Target, Response regulatory domain-containing protein from Actinomycetota: MGAMSDVVKHESGDVSVRKARILLYSDDRNVREKVRFAVGPTTHGQPIEWTETATHAAVTERLDNGTFDLVILDGEAAKVGGMAVARQMKHELYACPPILLLVGRPGDAWLATWSEADAAVSHPLDPFVVRDAVDSFFAPATA

Starting nanobody (VHH), numbered sequentially along the chain: QVQLQESGGGLVQPGGSLRLSCAASGTSFSYGVMGWYRQAPGKERELVASISLAGRTNYAESVEGRFTISRDNVKNTLYLQMNSLKPEDTAMYYCRDKISGSWGQGTQVTVSS

Here is the predicted structure of the unmutated complex.
């Protein structure tokens, strides 16, 4: 009688290390740098692949040509604010990625809800709050 | 400062249902992902479910299909509908604002015959 062998395909610790793809929109380079510095290179140990954009047209082009796990929109962007971009994304994308909106002040949270953003963080950006907000969209490796 | 108050816990038989509520109040409106956590005796607190401002949800594998998280952004209230309860679901359940890090005081759920 042939042995019933049970060959288990074992995942190594490095199998399927997928990067978290994050699109970051602000016309202000300092805002983009503050966000990236606050979050750092990983979220819950998952490496992050950042795509930075400074214009609405660049946001549209990147969304048309790629997929993202999180989109961070600066609601204070000078020419086209992140709320307008968020509403356009919700209207135009089949599967709109989660949206983190950077709002001008804490009292603007109602407007973030109205724009259907998934979360909001107010300016001036607190690095711990920004990091926690980004981390809230990703599962810990063991959870 | 955000204050969170849970309610709706209690004693229920296996297979029963409970609905937990978490009222959020304070000087700031919650902008973020909210979660339910639980802690059984002798265990670490673990995430049960989370929900974003726009209604995106995540569930622990152990409760998926049985528990439903929801929120009312007008009332600032978070809910957890727990169906098909098992003795293993016995724990103190906590509401959390994941961005501010604030926790509620907890509500006890006990599932036993």
């Amino acid at each position: 009688m042939g042995a019933m062998s049970d060959v288990v395909k074992h995942e190594s610790g490095d199998v399927s290390v997928r990067k978290a793809r994050i699109l970051l929109y602000s016309d202000d380079r300092n805002v983009r740098e503050k966000v990236r510095f606050a979050v750092g290179p990983t979220t819950h140990g998952q490496p992050i692949e950042w795509t930075e954009t400074a214009t609405h047209a660049a946001v549209t082009e990147r969304l048309d040509n790629g997929t993202f796990d999180l989109v961070i929109l600066d609601g204070e962007a000078a020419k086209v604010g992140g709320m307008a971009v968020a509403r356009q994304m919700k209207h135009e994308l089949y599967a709109c990625p989660p949206i983190l909106l950077l709002v001008g002040r804490p009292g603007d949270a109602w407007l973030a809800t109205w724009s259907e953003a998934d979360a909001a963080v107010s300016h001036p950006l607190d690095p711990f709050v920004v990091r926690d907000a980004v981390d809230s969209f990703f599962a810990p490796a063991t959870a | 400062q955000v204050q969170l108050q849970e309610s709706g816990g209690g004693l229920v038989q296996p297979g029963g249902s409970l609905r937990l509520s978490c009222a959020a109040s304070g000087t700031s409106f919650s902008y973020g992902v909210m979660g339910w956590y639980r802690q059984a005796p002798g265990k670490e607190r673990e995430l049960v479910a989370s929900i974003s401002l726009a209604g995106r949800t995540n569930y622990a594998e152990s409760v998926e299909g049985r528990f439903t998280i929801s929120r009312d952004n007008v009332k600032n209230t978070l809910y957890l509908q727990m169906n098909s309860l098992k003795p293993e679901d016995t724990a103190m359940y906590y509401c959390r604002d994941k961005i501010s890090g604030s926790w509620g005081q907890g509500t006890q759920v006990t599932v036993s015959s």

All structures here are computed predictions, and the effects of mutations are calculated from the modelled interface rather than measured.

## Round 1: K98->T

K98, in the binder's CDR3, rests against S136 on a target helix. With threonine in its place, the design ranks higher than the starting nanobody and becomes the baseline.

T98 touches the same serine, so the contacts do not explain the gain. One possibility is that a short, branched side chain makes this contact while giving up less freedom of movement than a long, flexible lysine.

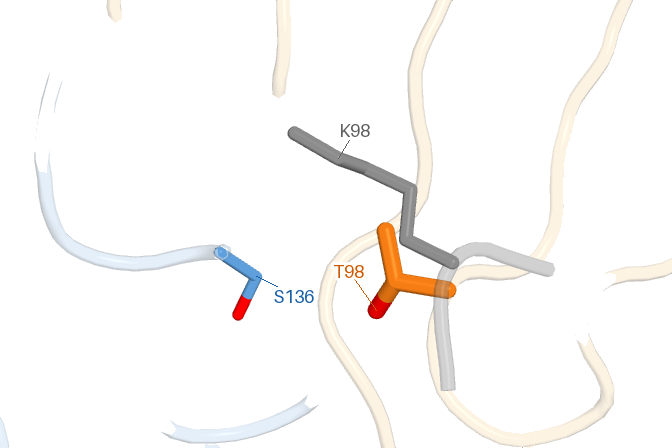
K98->T beside target S136, with the old side chain in gray, the new one in orange and the target in blue. The close-ups each come from a single predicted structure, whose polar contacts are dashed; only those that persist from model to model count as bonds in the text.

## Round 2: S52->G

S52 in CDR2 lies against D118, an acidic residue in a target loop, and hydrogen bonds to it. Predicted binding is far weaker with glycine, so the baseline keeps serine.

The mutant cannot be placed on the target with confidence. Glycine has no hydroxyl to offer the aspartate and also loosens the backbone, and either effect could unsettle CDR2.

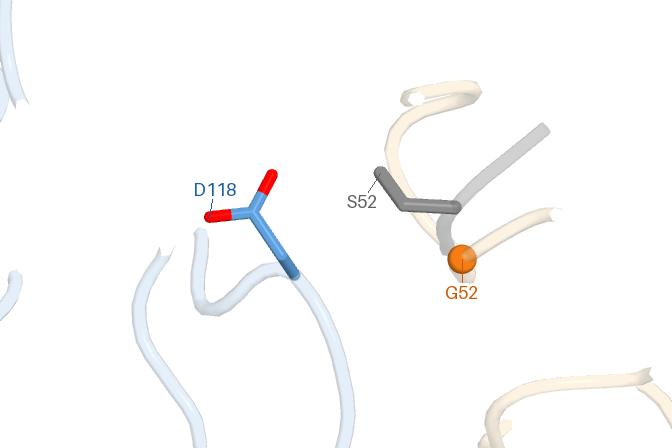
S52->G, shown with target D118.

## Round 3: A54->P

Further along CDR2, A54 also touches target D118. The proline variant underperforms the baseline in silico by a wide margin and is dropped.

No reliable model of the complex emerges, so the cause has to be inferred. Proline adds bulk, restricts the backbone and removes an amide hydrogen, and a loop fitted closely around an aspartate may have little tolerance for any of these changes.

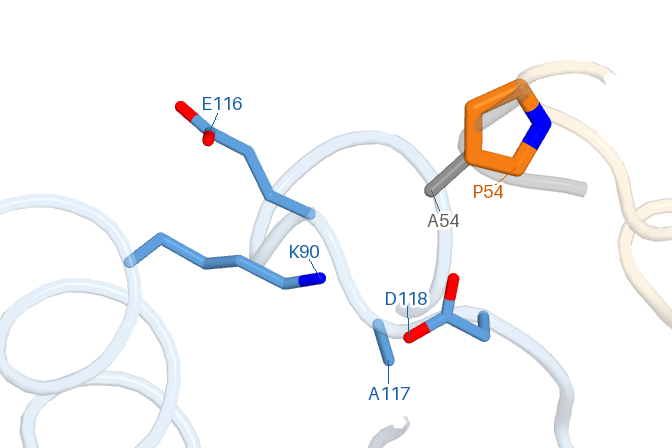
A54->P, shown with target K90, E116, A117 and D118.

## Round 4: A54->S

This mutation adds a hydroxyl to the same binder alanine, next to target D118. The design ranks far lower than the baseline, and A54 stays.

Again the prediction fails to settle on a trustworthy binding mode. Serine lacks proline's backbone restrictions, so a shared explanation may be that the site suits only a small, nonpolar side chain. A hydroxyl is costly to bury if it finds no partner.

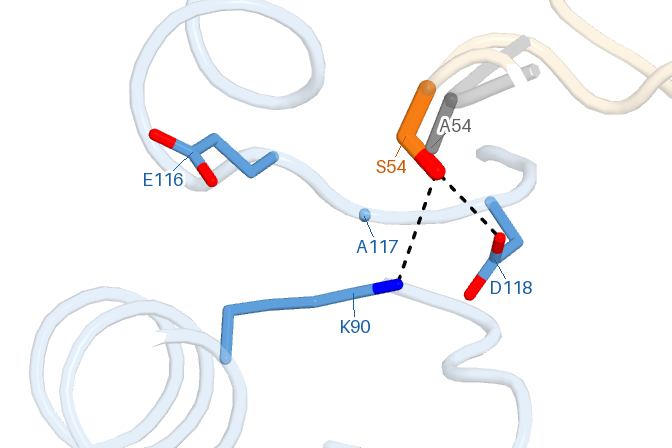
A54->S near target K90, E116, A117 and D118.

## Round 5: G32->N

G32 in CDR1 only grazes target D118 and A119. Replacing it with asparagine is expected to reduce affinity sharply, and the mutation is not kept.

The modelled complex is too uncertain to read contacts from. There may be no room for a side chain here, or CDR1 may need a backbone shape that glycine adopts most easily. A residue can evidently matter to the prediction while making very little contact.

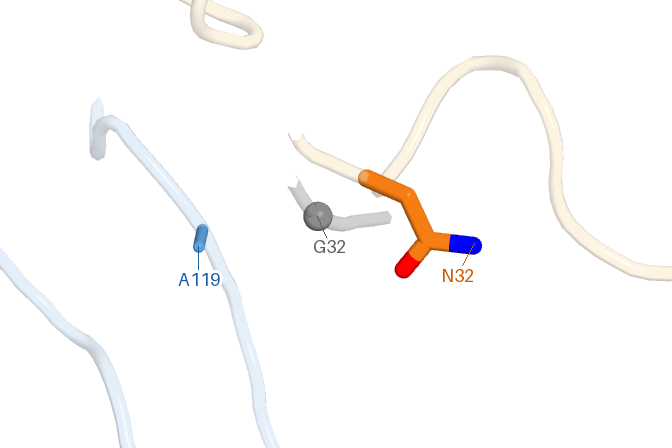
G32->N, shown with target A119.

## Round 6: I99->W

I99 in CDR3 sits against A133 on a target helix. Tryptophan at this position outperforms the baseline in silico, and K98->T/I99->W is carried forward.

The nanobody shifts on the target, and W99 lies against a different patch, made of target P106, A109 and the strand residues A120, V121 and S122. Elsewhere, binder framework residue L47 now meets target P140, while binder S50 and N58 gain hydrogen bonds to the backbone of target S136 and F138, respectively. The broad indole ring plausibly suits this surface of small, mostly nonpolar residues, although the benefit may come partly from the repositioning.

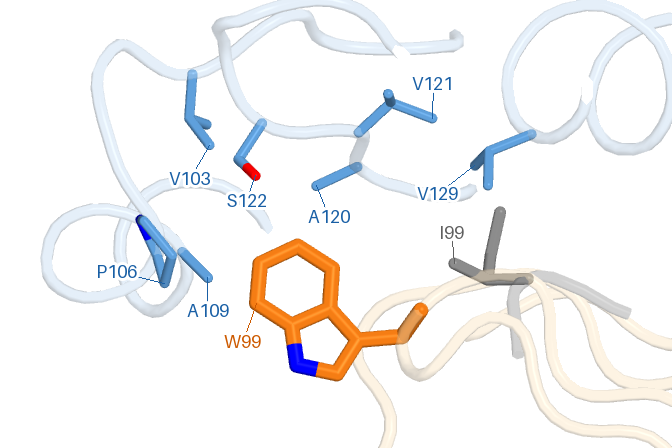
I99->W among target V103, P106, A109, A120, V121, S122 and V129.

## Round 7: N58->Q

In the current baseline, N58 of CDR2 hydrogen bonds to the backbone of target S136, F138 and A139, and leans on F138 and A139. Glutamine carries the same amide one carbon further out. Predicted binding is stronger, making K98->T/I99->W/N58->Q the baseline.

Of those contacts, Q58 retains only the hydrogen bond to the target S136 backbone, and binder S50 loses its own bond to that residue. The contacts therefore do not account for the improvement. The longer side chain might reach its partner with less strain, but that is conjecture.

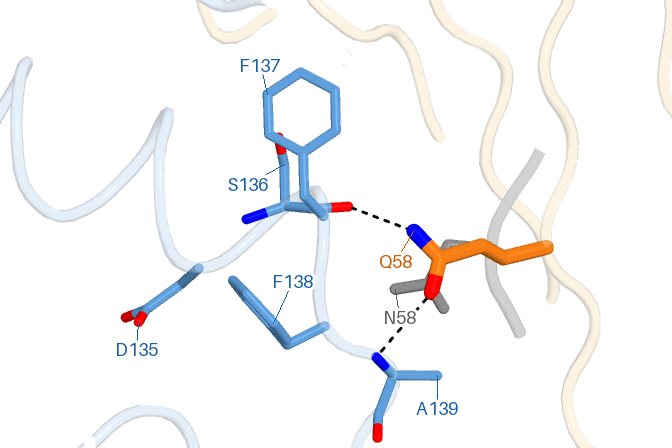
N58->Q alongside target D135, S136, F137, F138 and A139.

## Round 8: L53->R

L53 in CDR2 nestles against target A112 and D118, and its backbone hydrogen bonds to the backbone of D118. The arginine variant ranks far lower, leaving the baseline unchanged.

R53 keeps the backbone bond, but its side chain gives up leucine's partners to touch and hydrogen bond with target T113. Binder S50 replaces Q58 in bonding to the target S136 backbone, and binder L47 picks up a contact with target H44. The likely problem is the loss of a snug nonpolar fit by target A112, which the new polar contacts do not seem to repay.

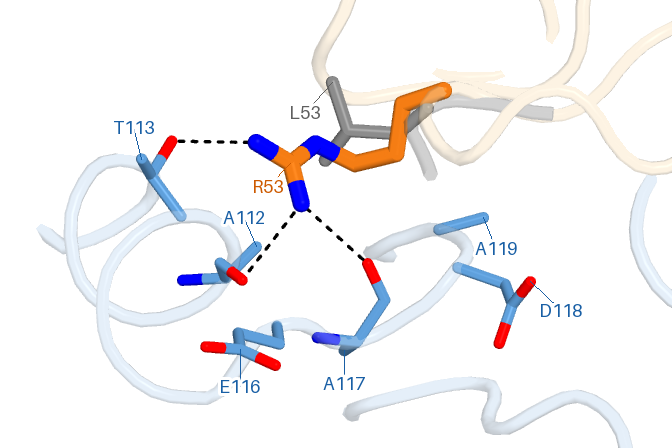
L53->R, shown with target A112, T113, E116, A117, D118 and A119.

## Round 9: S52->T

Binder S52, which touches and hydrogen bonds to target D118, becomes threonine, keeping a hydroxyl and adding a methyl group. The design underperforms the baseline in silico, so serine is retained.

T52 preserves both interactions with the aspartate and also reaches target F137. The extra methyl may crowd the site or turn the hydroxyl to a poorer angle. The loss is milder than that seen with glycine, which fits a useful role for the hydrogen bond.

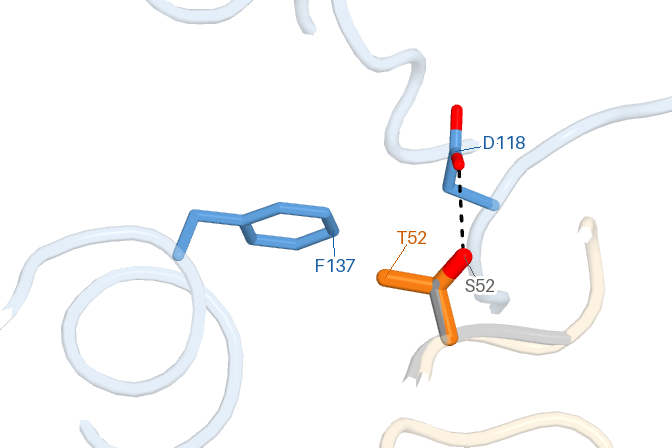
S52->T beside target D118 and F137.

## Round 10: S52->R

Here the same CDR2 serine, the hydrogen-bonding partner of target D118, is exchanged for a long, positively charged arginine. Predicted binding is much weaker, and the baseline stands.

No dependable placement of the nanobody is found. Arginine can pair with aspartate in principle, but it probably cannot fit where serine does. Taken with the glycine and threonine results, this suggests that position 52 needs a hydroxyl on as small a side chain as possible.

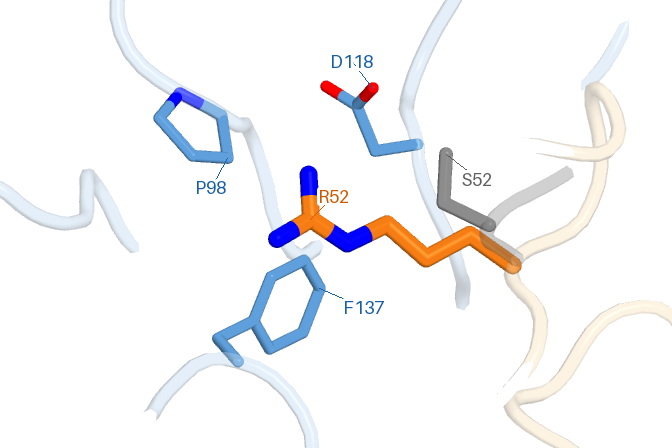
S52->R, shown with target P98, D118 and F137.

## Round 11: R56->K

R56 in CDR2 forms a salt bridge with target D118, hydrogen bonds to the backbone of target C96 and lies against target P98. It also sits close to the like charge of target K90. Switching to lysine is expected to reduce affinity, and the baseline keeps arginine.

K56 touches target P98 and D118, but the salt bridge and the bond to C96 are gone. Positive charge alone appears insufficient. Arginine's flat guanidinium group donates hydrogen bonds in several directions, which probably lets it span partners that lysine's amine cannot.

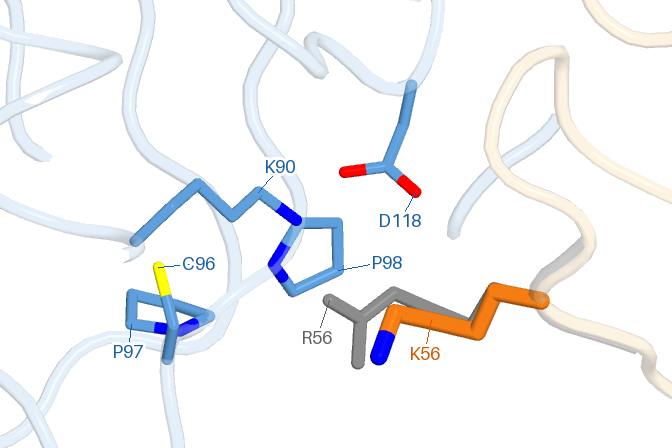
R56->K among target K90, C96, P97, P98 and D118.

## Round 12: R56->E

This mutation reverses the charge of binder R56, which engages target D118, C96 and P98 while lying near the positive target K90. The variant ranks far below the baseline and is discarded.

E56 makes none of arginine's favorable contacts and puts a negative charge near target D118. Binder L53 also loses touch with target A112, and the hydrogen bond to the target S136 backbone passes from binder Q58 to S50. Any relief of the repulsion from target K90 seems to be outweighed by the lost contacts and the new repulsion from the aspartate.

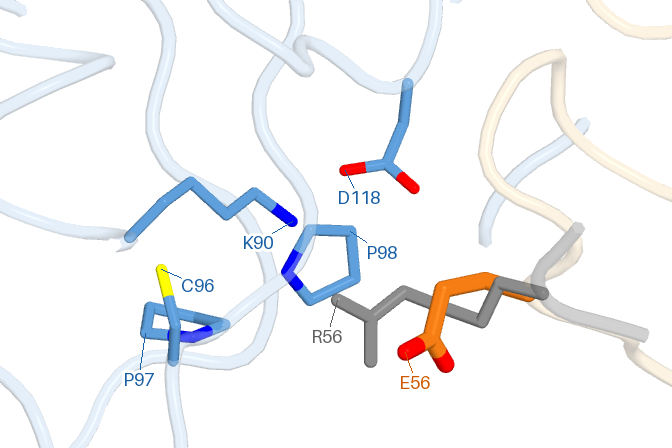
R56->E, shown with target K90, C96, P97, P98 and D118.

## Round 13: Y31->I

Y31 in CDR1 rests on A109 and W110 of a target helix, while its backbone hydrogen bonds to that of target A120. With isoleucine, the design underperforms heavily in silico, so tyrosine remains.

I31 holds the backbone bond and touches target A109 and A120, but it does not reach W110. Binder L53 loses its packing against target A112 and D118. As in round 8, binder S50 takes over from Q58 at target S136, and binder L47 meets target H44. A shorter, branched side chain probably cannot stand in for the aromatic ring, and the disturbance appears to spread to CDR2.

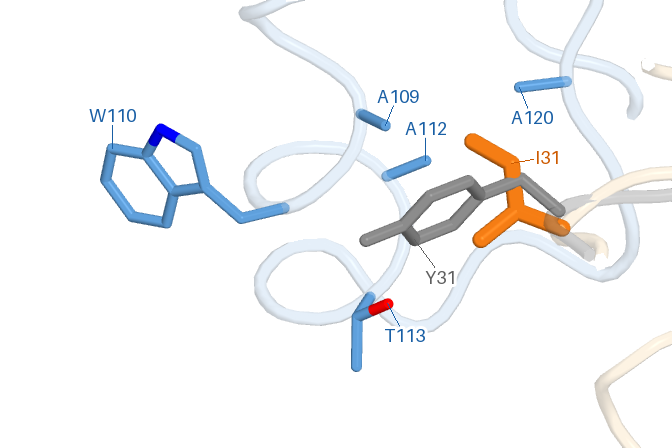
Y31->I beside target A109, W110, A112, T113 and A120.

## Round 14: L53->E

Binder L53, which contacts target A112 and D118 and shares a backbone hydrogen bond with the latter, becomes glutamate. A large reduction in affinity is predicted, and the baseline keeps leucine.

The prediction leaves it unclear how this variant would sit on the target. A carboxylate here would plausibly be repelled by target D118 and poorly matched to the methyl group of A112. Since arginine also fares badly, the loss of nonpolar packing is the simplest common explanation.

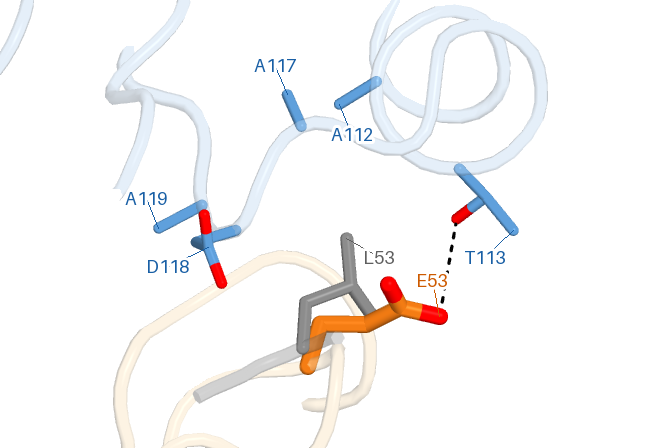
L53->E near target A112, T113, A117, D118 and A119.

## Round 15: R56->N

A short, neutral asparagine replaces binder R56, the residue linking target D118, C96 and P98. Predicted binding is far weaker than for the baseline, and the mutation is set aside.

N56 hydrogen bonds to target D118, but it forms no salt bridge and no longer reaches C96 or P98. Lysine is the least damaging of the replacements tried here, which suggests that length and positive charge both help, with arginine's geometry adding something further.

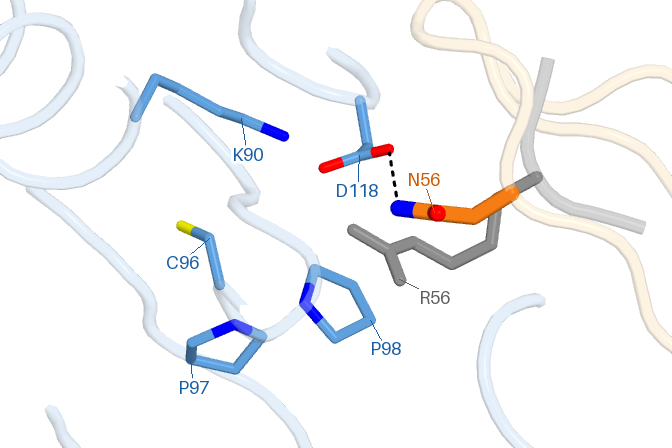
R56->N, shown with target K90, C96, P97, P98 and D118.

## The final design

The best design overall is the baseline set in round 7, K98->T/I99->W/N58->Q. It ranks far higher than the starting nanobody, and its interface is predicted with confidence. In this model, binder T98 lies against target D132, which also forms a salt bridge with binder R96.

Final sequence: QVQLQESGGGLVQPGGSLRLSCAASGTSFSYGVMGWYRQAPGKERELVASISLAGRTQYAESVEGRFTISRDNVKNTLYLQMNSLKPEDTAMYYCRDTWSGSWGQGTQVTVSS

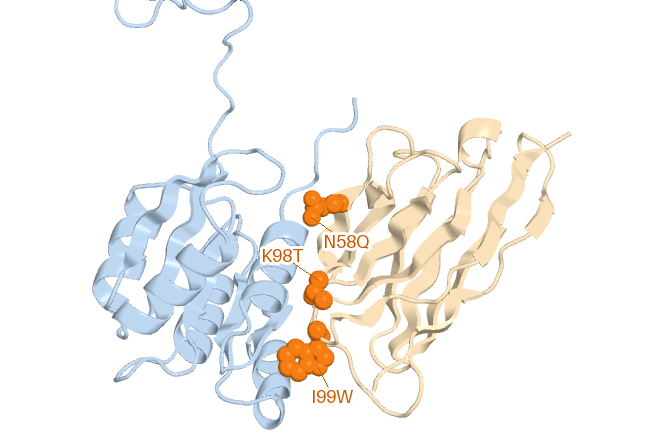
The whole final complex, with the target in pale blue, the binder in pale orange and the side chains that differ from the start as orange spheres.

## What this target wants from a binder

The predictions favor a CDR2 closely fitted around target D118. On the binder, that means a small hydroxyl from S52, a nonpolar L53 against target A112, a compact A54, and an R56 that reaches both the aspartate and the target C96 backbone. In CDR1 they favor glycine at 32 and the aromatic Y31 against target A109 and W110. Backbone hydrogen bonds from binder positions 31 and 53 survive in variants that rank far lower, so the side chains there appear to matter in their own right.

The predicted gains lie outside that cluster: threonine at binder position 98, glutamine at 58 bonding to the target S136 backbone, and a large aromatic tryptophan at 99 over target P106, A109, A120 and V121.

On the binder, the predictions argue against acidic residues near target D118, either charge at position 53, added bulk at 32, 52 or 54, removal of the S52 hydroxyl, and shorter substitutes for Y31 or R56. Even conservative mutations around target D118 rank lower, so the predictions favor leaving that part of CDR2 intact.